# Tuning a nanobody against a DUF4177 domain-containing protein

The target, a DUF4177 domain-containing protein from Actinomycetota: MQRYTYKVVEVREKLLGGKMSGDKLEKLLNDHAEDGWQLKAITSAEVKGRVGPGGVDGLLVTFERPVQ

The starting nanobody (VHH): QVQLVESGGGLVQAGGSLRLSCAVSGRADSVDVSGWFRQAPGKEREFVAGIYWDTGSTYVADSAKGRFTISRDNAKNSVYLQMDSLKPEDTALYYCAAADYRPSGISPSPRLWQYWGQGTQVTVSS

Modelled complex:
Amino acid sequence: MQRYTYKVVEVREKLLGGKMSGDKLEKLLNDHAEDGWQLKAITSAEVKGRVGPGGVDGLLVTFERPVQ
Amino acid sequence: QVQLVESGGGLVQAGGSLRLSCAVSGRADSVDVSGWFRQAPGKEREFVAGIYWDTGSTYVADSAKGRFTISRDNAKNSVYLQMDSLKPEDTALYYCAAADYRPSGISPSPRLWQYWGQGTQVTVSS
Repeated sequence: MQRYTYKVVEVREKLLGGKMSGDKLEKLLNDHAEDGWQLKAITSAEVKGRVGPGGVDGLLVTFERPVQ
Repeated sequence: QVQLVESGGGLVQAGGSLRLSCAVSGRADSVDVSGWFRQAPGKEREFVAGIYWDTGSTYVADSAKGRFTISRDNAKNSVYLQMDSLKPEDTALYYCAAADYRPSGISPSPRLWQYWGQGTQVTVSS
């Protein structure tokens, strides 16, 4: 039975805004793919801000990779 | 835009210590993870240590574990690498790196780091 390891990347919406948002997400996905991480899911969520209270809007990008 | 400027490199005897600093500027508040890589001549860039800005949690590569400590100062937007018990094999150009997304695990792969400094040279003589 093939087992998988998972990696979740939190991306804040402010960093995806404007005309660069699609290019930035594409680069994130492709850079992870080059390291063997396959995209599993993208989910809208409240994610952590760097400082201050509470979270901010963003994405959870979930990757999977086979366990060696 | 995020800019990273390293300082604190130099020449040190084996067994000695150095502290590297990395000043983060520009959109520093967008940075979620920072770290240090190093590159010796003829070798690939190697992960040394990383830190999450929000929690301060760290990850140190096996080659540096127990000898190097990464830390950050939120008020100064700075990341530090304290290097103790230095060995000649630690000789390298040390790079500060950062990313504006927050991975659940800090990656040793240089490809997954978005911003890079110009490097500061560390030379350890025997």

The site ran along a target strand from Tyr6 to Arg12, with neighbouring helical residues, including Leu15, Lys24, Leu28, Asp31, His32 and Asp35, and the stretch from Lys48 to Val51. The binder's CDR1 loop faced the target's Arg12 and Arg50, and CDR2 also reached Arg50. CDR3 paired with the strand's backbone and lay against the helices.

Residues are numbered sequentially along each chain, not by an antibody scheme. All structures and effects on binding were computed, not measured, with each verdict resting on how a structure prediction model rated the interface. Each round was compared with the parent, the best design up to that point.

## Round 1: Tyr101Phe

Tyr101Phe left predicted binding about the same, and the parent was kept. Either ring at this CDR3 position rested against the target's Val9, Leu28 and His32, suggesting that this largely hydrophobic patch had little use for the tyrosine hydroxyl.

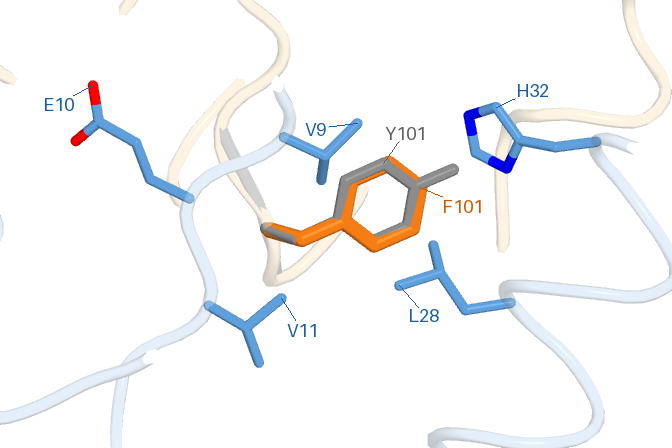
Tyr101Phe, with the old side chain in gray, the new one in orange and target residues, including Val9, Leu28 and His32, in blue. These views use one predicted model apiece and draw its polar contacts as dashes; some don't hold up in repeat predictions, and the text doesn't count them.

## Round 2: Ala28Asn/Ser30Gly/Trp53Tyr/Leu112Met

Ala28Asn/Ser30Gly/Trp53Tyr/Leu112Met was predicted to diminish binding sharply. In the parent, Ala28 and Trp53 had contacted target Arg50, Ser30 had hydrogen-bonded to target Arg12, and Leu112 had lain against target Asp31 and His32. The variant could not be placed reliably, so the damage could not be traced to one substitution.

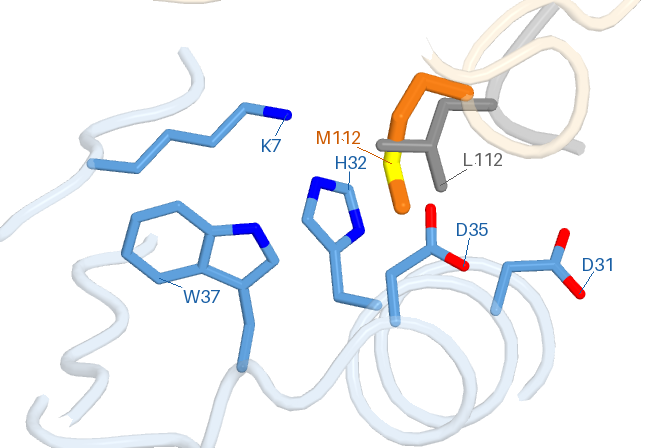
Leu112Met near target Asp31, His32 and Asp35.

## Round 3: Gly105His

With Gly105His, the nanobody was predicted to bind more tightly and became the new parent. Glycine at this CDR3 position had only grazed the target's Lys7, whereas histidine settled against both Lys7 and Trp37. Its flat ring probably covered surface that glycine, lacking a side chain, had left open.

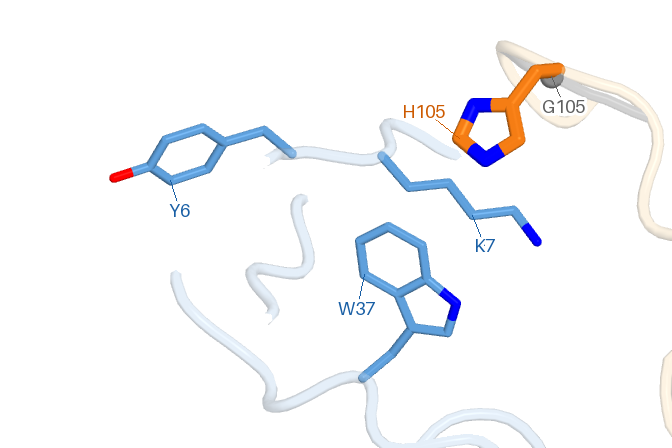
Gly105His with target Tyr6, Lys7 and Trp37.

## Round 4: Ala28Thr/Asp29Phe/Arg102Lys/Gln114Asp

Ala28Thr/Asp29Phe/Arg102Lys/Gln114Asp was inferior by the score. In CDR1, Phe29 gained contacts with target Arg12 and Lys14, but Thr28 lost the backbone hydrogen bond to target Arg50. In CDR3, Lys102 preserved the pairing with target Glu10, and position 114 stayed peripheral. The lost bond may have contributed, though no substitution was isolated.

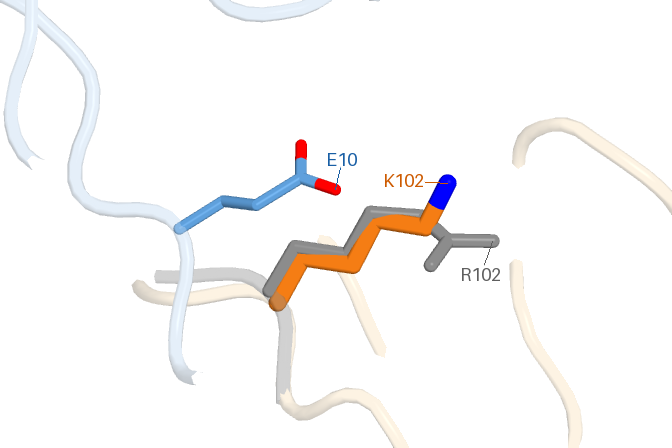
Arg102Lys beside target Glu10.

## Round 5: Leu112Gly

The Leu112Gly variant was predicted to bind far more weakly. Leucine's packing against target Asp31 and His32 disappeared, and its CDR3 neighbour Arg111 shifted from target Asp31 toward Asp35. Leucine's bulk apparently seated the loop on the helix, and glycine may also have loosened the backbone.

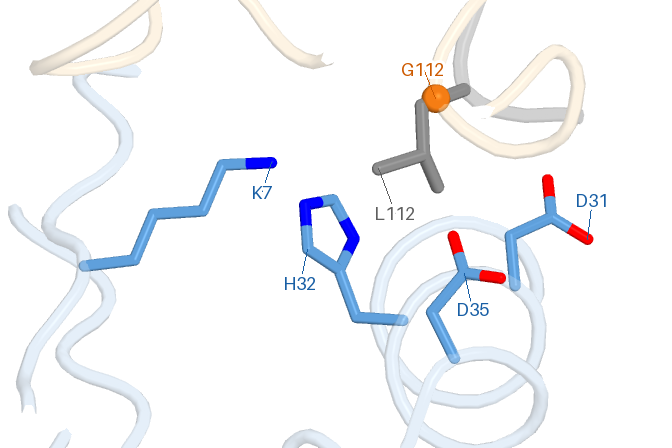
Leu112Gly with target Lys7, Asp31, His32 and Asp35.

## Round 6: Ala28Thr/Val31Ile/Asp100Glu

Ala28Thr/Val31Ile/Asp100Glu was predicted to diminish binding. In CDR3, Glu100 still touched target Leu15 but lacked aspartate's salt bridge to target Lys24, so side-chain length may have mattered as well as charge. Binder positions 28 and 77 also lost their hydrogen bonds to target Arg50, while Ile31 in CDR1 made only marginal contact.

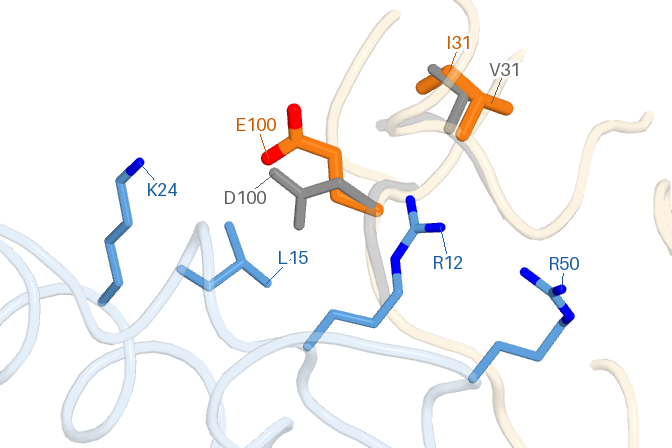
Asp100Glu and Val31Ile among target Arg12, Leu15, Lys24 and Arg50.

## Round 7: Asp29Leu/Asp54Ser/His105Leu

By the score, Asp29Leu/Asp54Ser/His105Leu was far inferior, and it yielded no dependable binding geometry. It removed acids in CDR1 and CDR2 that had sat near the target's basic Arg12, Lys48 and Arg50, along with the ring that had covered target Lys7 and Trp37. Either loss could have mattered.

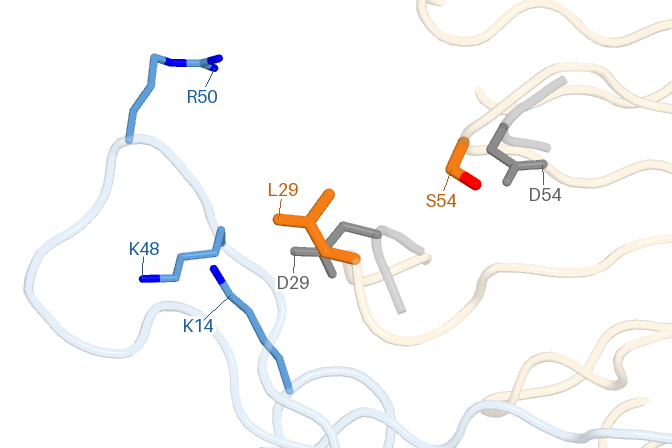
Asp29Leu and Asp54Ser near target Lys14, Lys48 and Arg50.

## Round 8: Arg102Lys/His105Asn/Gln114Asp

A nanobody carrying Arg102Lys/His105Asn/Gln114Asp was predicted to bind more weakly. Its Lys102 maintained the contacts with target Glu10, and its Asp114 remained at the fringe. The clearest change was at binder position 105, where asparagine lost target Trp37 and merely brushed Lys7, consistent with the benefit of histidine in round 3.

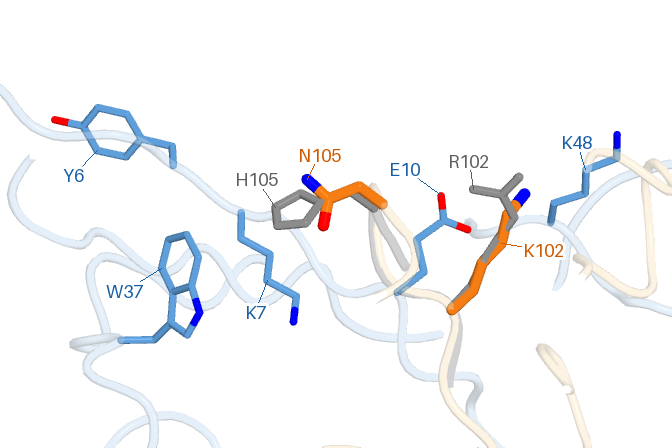
Arg102Lys and His105Asn with target Lys7, Glu10 and Trp37.

## Round 9: Ala28Trp/Ser30Tyr/Asp32Leu/Tyr101Phe

Ala28Trp/Ser30Tyr/Asp32Leu/Tyr101Phe was predicted to boost binding, and all four substitutions were carried forward. In CDR1, Trp28 added packing against target Arg50 and Val51, and Tyr30 against target Leu15, both keeping their backbone hydrogen bonds. Leu32 traded a salt bridge with target Arg12 for packing against Arg12 and Arg50, while Phe101 in CDR3 stayed on its hydrophobic patch.

Elsewhere, binder Asp54 gained a salt bridge to target Lys48, and binder Asp100 a backbone hydrogen bond to target Arg12. Arginine offers a hydrocarbon stem and a flat face as well as a charge, which may explain why bulkier, less polar CDR1 residues suited this surface. The credit belonged to the set as a whole.

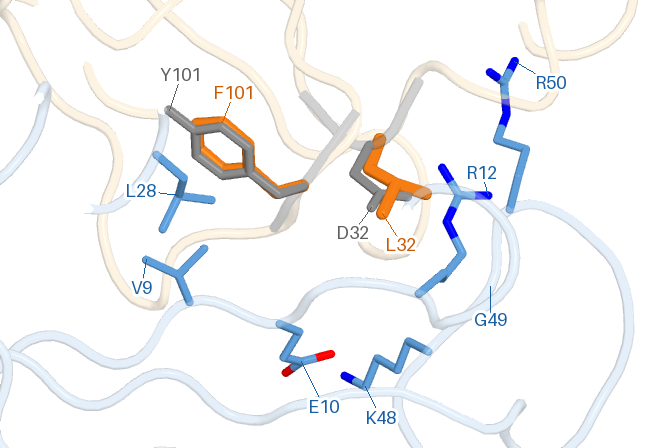
Tyr101Phe and Asp32Leu with target Val9, Arg12, Leu28 and Arg50.

## Round 10: Arg102Lys

Alone, Arg102Lys was about level with the parent by the score and was not adopted. Lysine kept the backbone pairing and packing with target Glu10 but withdrew from target Lys48, which also lost its salt bridge to binder Asp54. Relief of repulsion between positive charges may have offset the lost contacts.

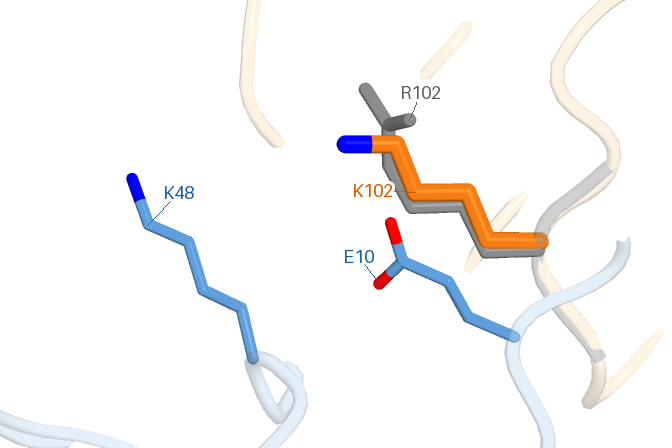
Arg102Lys near target Glu10 and Lys48.

## Round 11: Asp29Val/Val31Ile/Asp100Glu/Arg102Tyr

Much weaker binding was predicted for Asp29Val/Val31Ile/Asp100Glu/Arg102Tyr. The binder's Val29, Ile31 and Tyr102 retained their backbone hydrogen bonds, but its Glu100 lost aspartate's hold on target Arg12, Leu15 and Lys24. Binder Tyr30 also slipped off Leu15. As in round 6, the longer acid was a plausible but unproven culprit.

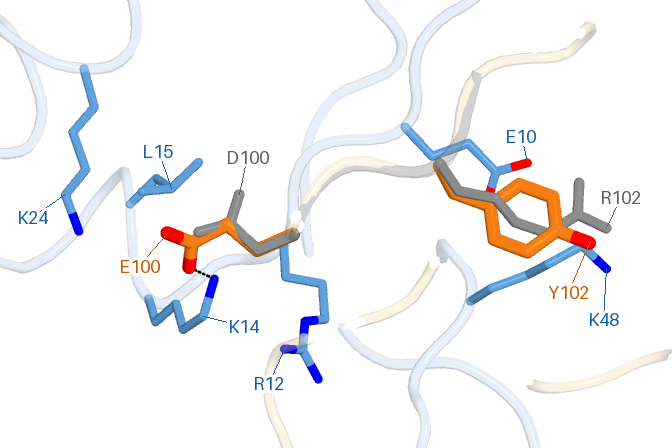
Arg102Tyr and Asp100Glu with target Glu10, Arg12, Leu15, Lys24 and Lys48.

## Round 12: Ser107His

Ser107His came out inferior by the score. Serine at this CDR3 position had hardly engaged the target, whereas histidine lay against target Lys7 and Trp37 and hydrogen-bonded to the latter. These added contacts did not explain the decline, a reminder that more contact need not mean a better design.

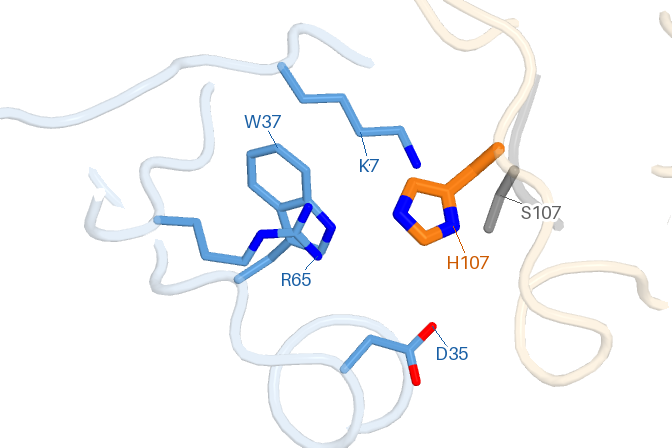
Ser107His among target Lys7, Asp35, Trp37 and Arg65.

## Round 13: Tyr30Val/Asp54Tyr/Asp100Tyr

Tyr30Val/Asp54Tyr/Asp100Tyr was predicted to diminish binding greatly. The binder's Val30 kept tyrosine's contacts, and Tyr54 in CDR2 exchanged a salt bridge for contacts with target Lys48, Arg50 and Val51. However, binder Tyr100 lost the bonds to target Arg12 and Lys24, and CDR1 gave up some contact with Arg50 and Val51. Those losses probably outweighed the gains.

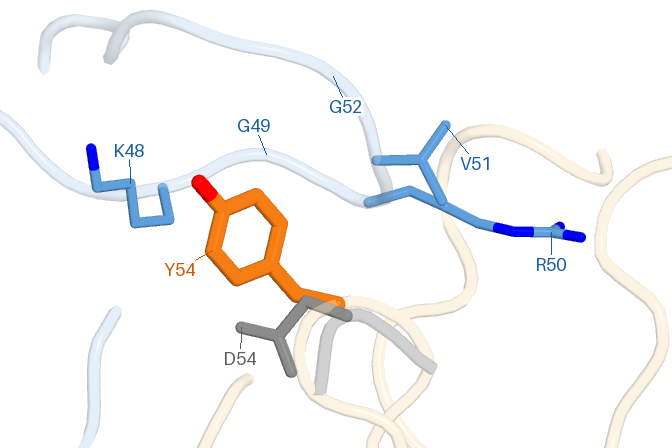
Asp54Tyr beside the target stretch from Lys48 to Gly52.

## Round 14: Leu32Met/Ser109Leu/Arg111Ile

Leu32Met/Ser109Leu/Arg111Ile was far inferior by the score, and its placement on the target was uncertain. The parent's Leu32 had rested on target Arg12 and Arg50, while its Ser109 and Arg111 had both bonded to target Asp35. Leucine and isoleucine side chains cannot donate hydrogen bonds, so that acid may have been left without partners.

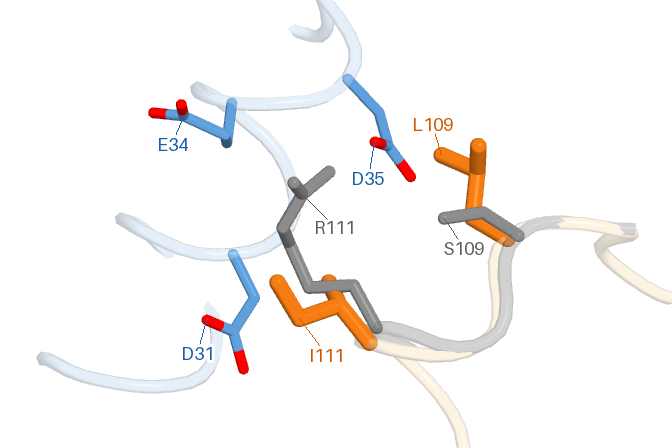
Arg111Ile and Ser109Leu, overlaid on the parent's pose, with target Asp31, Glu34 and Asp35.

## Round 15: Arg102Ser/Ser104Arg/Leu112Lys

The Arg102Ser/Ser104Arg/Leu112Lys variant was predicted to bind much more weakly, and no trustworthy complex emerged. In the parent, Arg102 and Ser104 had paired with the backbone of target Glu10 and Val8, and Leu112 had leaned on the helix. Crowding beside the strand or loss of leucine's nonpolar packing might have been responsible.

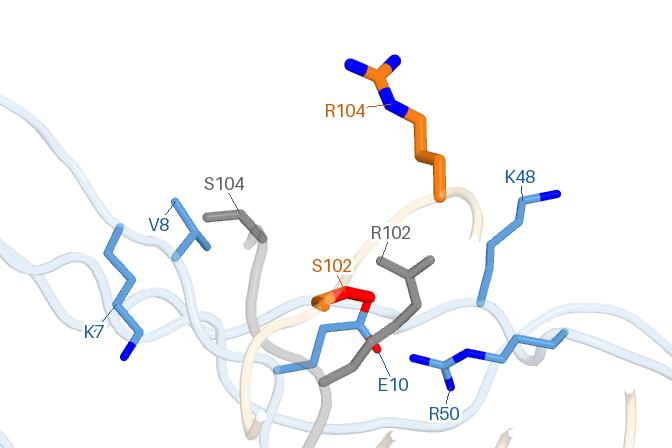
Arg102Ser and Ser104Arg near target Val8, Glu10 and Lys48.

## Round 16: Pro103Ala

Pro103Ala was predicted to diminish binding severely. Both residues only skimmed the target strand, yet with alanine the flanking CDR3 residues lost their packing, Arg102 against target Glu10 and Lys48, and Ser104 against target Val8. Proline's rigid ring probably held its neighbours in position.

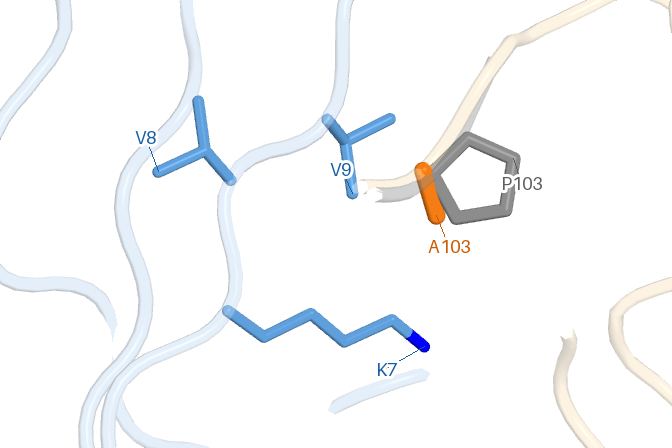
Pro103Ala alongside target Lys7, Val8 and Val9.

## Round 17: Ala99Thr/Arg102Tyr/Arg111His

Ala99Thr/Arg102Tyr/Arg111His was superior by the score, and these CDR3 substitutions were kept. Tyr102 preserved the contacts with target Glu10 and Lys48 without placing a positive charge beside that lysine. His111 replaced the salt bridge to target Asp35 with hydrogen bonds to Asp35 and the backbone of target Asp31. Thr99 made no lasting contact. Binder Leu32 also reached target Gly49, although binder Asp54 lost its salt bridge.

Reduced repulsion may have helped, but Arg102Tyr had also appeared in the unsuccessful round 11, and no single substitution could be credited.

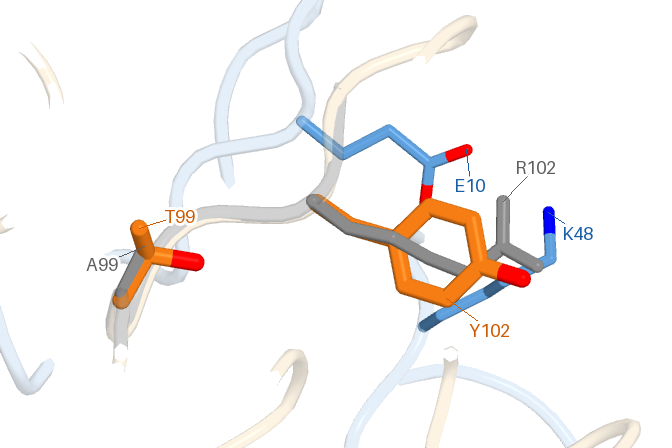
Arg102Tyr and Ala99Thr with target Glu10 and Lys48.

## The resulting design

The best design came from round 17 and was predicted to bind far more tightly than the start, with a confidently modelled interface. It combined Gly105His, Ala28Trp/Ser30Tyr/Asp32Leu/Tyr101Phe and Ala99Thr/Arg102Tyr/Arg111His.

Its sequence: QVQLVESGGGLVQAGGSLRLSCAVSGRWDYVLVSGWFRQAPGKEREFVAGIYWDTGSTYVADSAKGRFTISRDNAKNSVYLQMDSLKPEDTALYYCAATDFYPSHISPSPHLWQYWGQGTQVTVSS

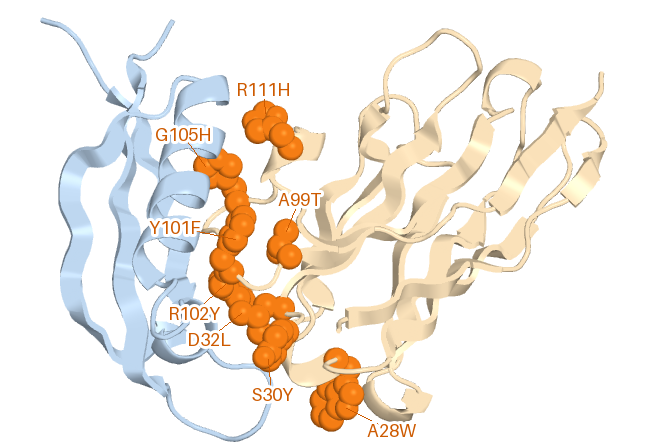
The whole final complex, with the target in pale blue, the binder in pale orange and side chains that differ from the start as orange spheres.

## What this target wants from a binder

Along the target strand, the predictions favored a CDR3 with backbone pairing at positions 102 and 104 and proline between them. Binder position 101 accepted phenylalanine or tyrosine, and position 102 kept its pairing with arginine, lysine or tyrosine. Aspartate at 100 suited target Lys24, and histidine at 105 suited target Lys7 and Trp37. Against the acidic helix, the preferred binder had leucine at 112 and hydrogen-bond donors at 109 and 111.

In CDR1, the predictions favored aromatic residues at 28 and 30 together with leucine at 32, covering target Arg12, Leu15, Arg50 and Val51 while preserving backbone hydrogen bonds.

The clearest substitutions to avoid were Pro103Ala, Leu112Gly and, less severely, Ser107His. Evidence from combined substitutions also argued against replacing the binder's Asp100 or His105, or presenting only nonpolar side chains to target Asp35.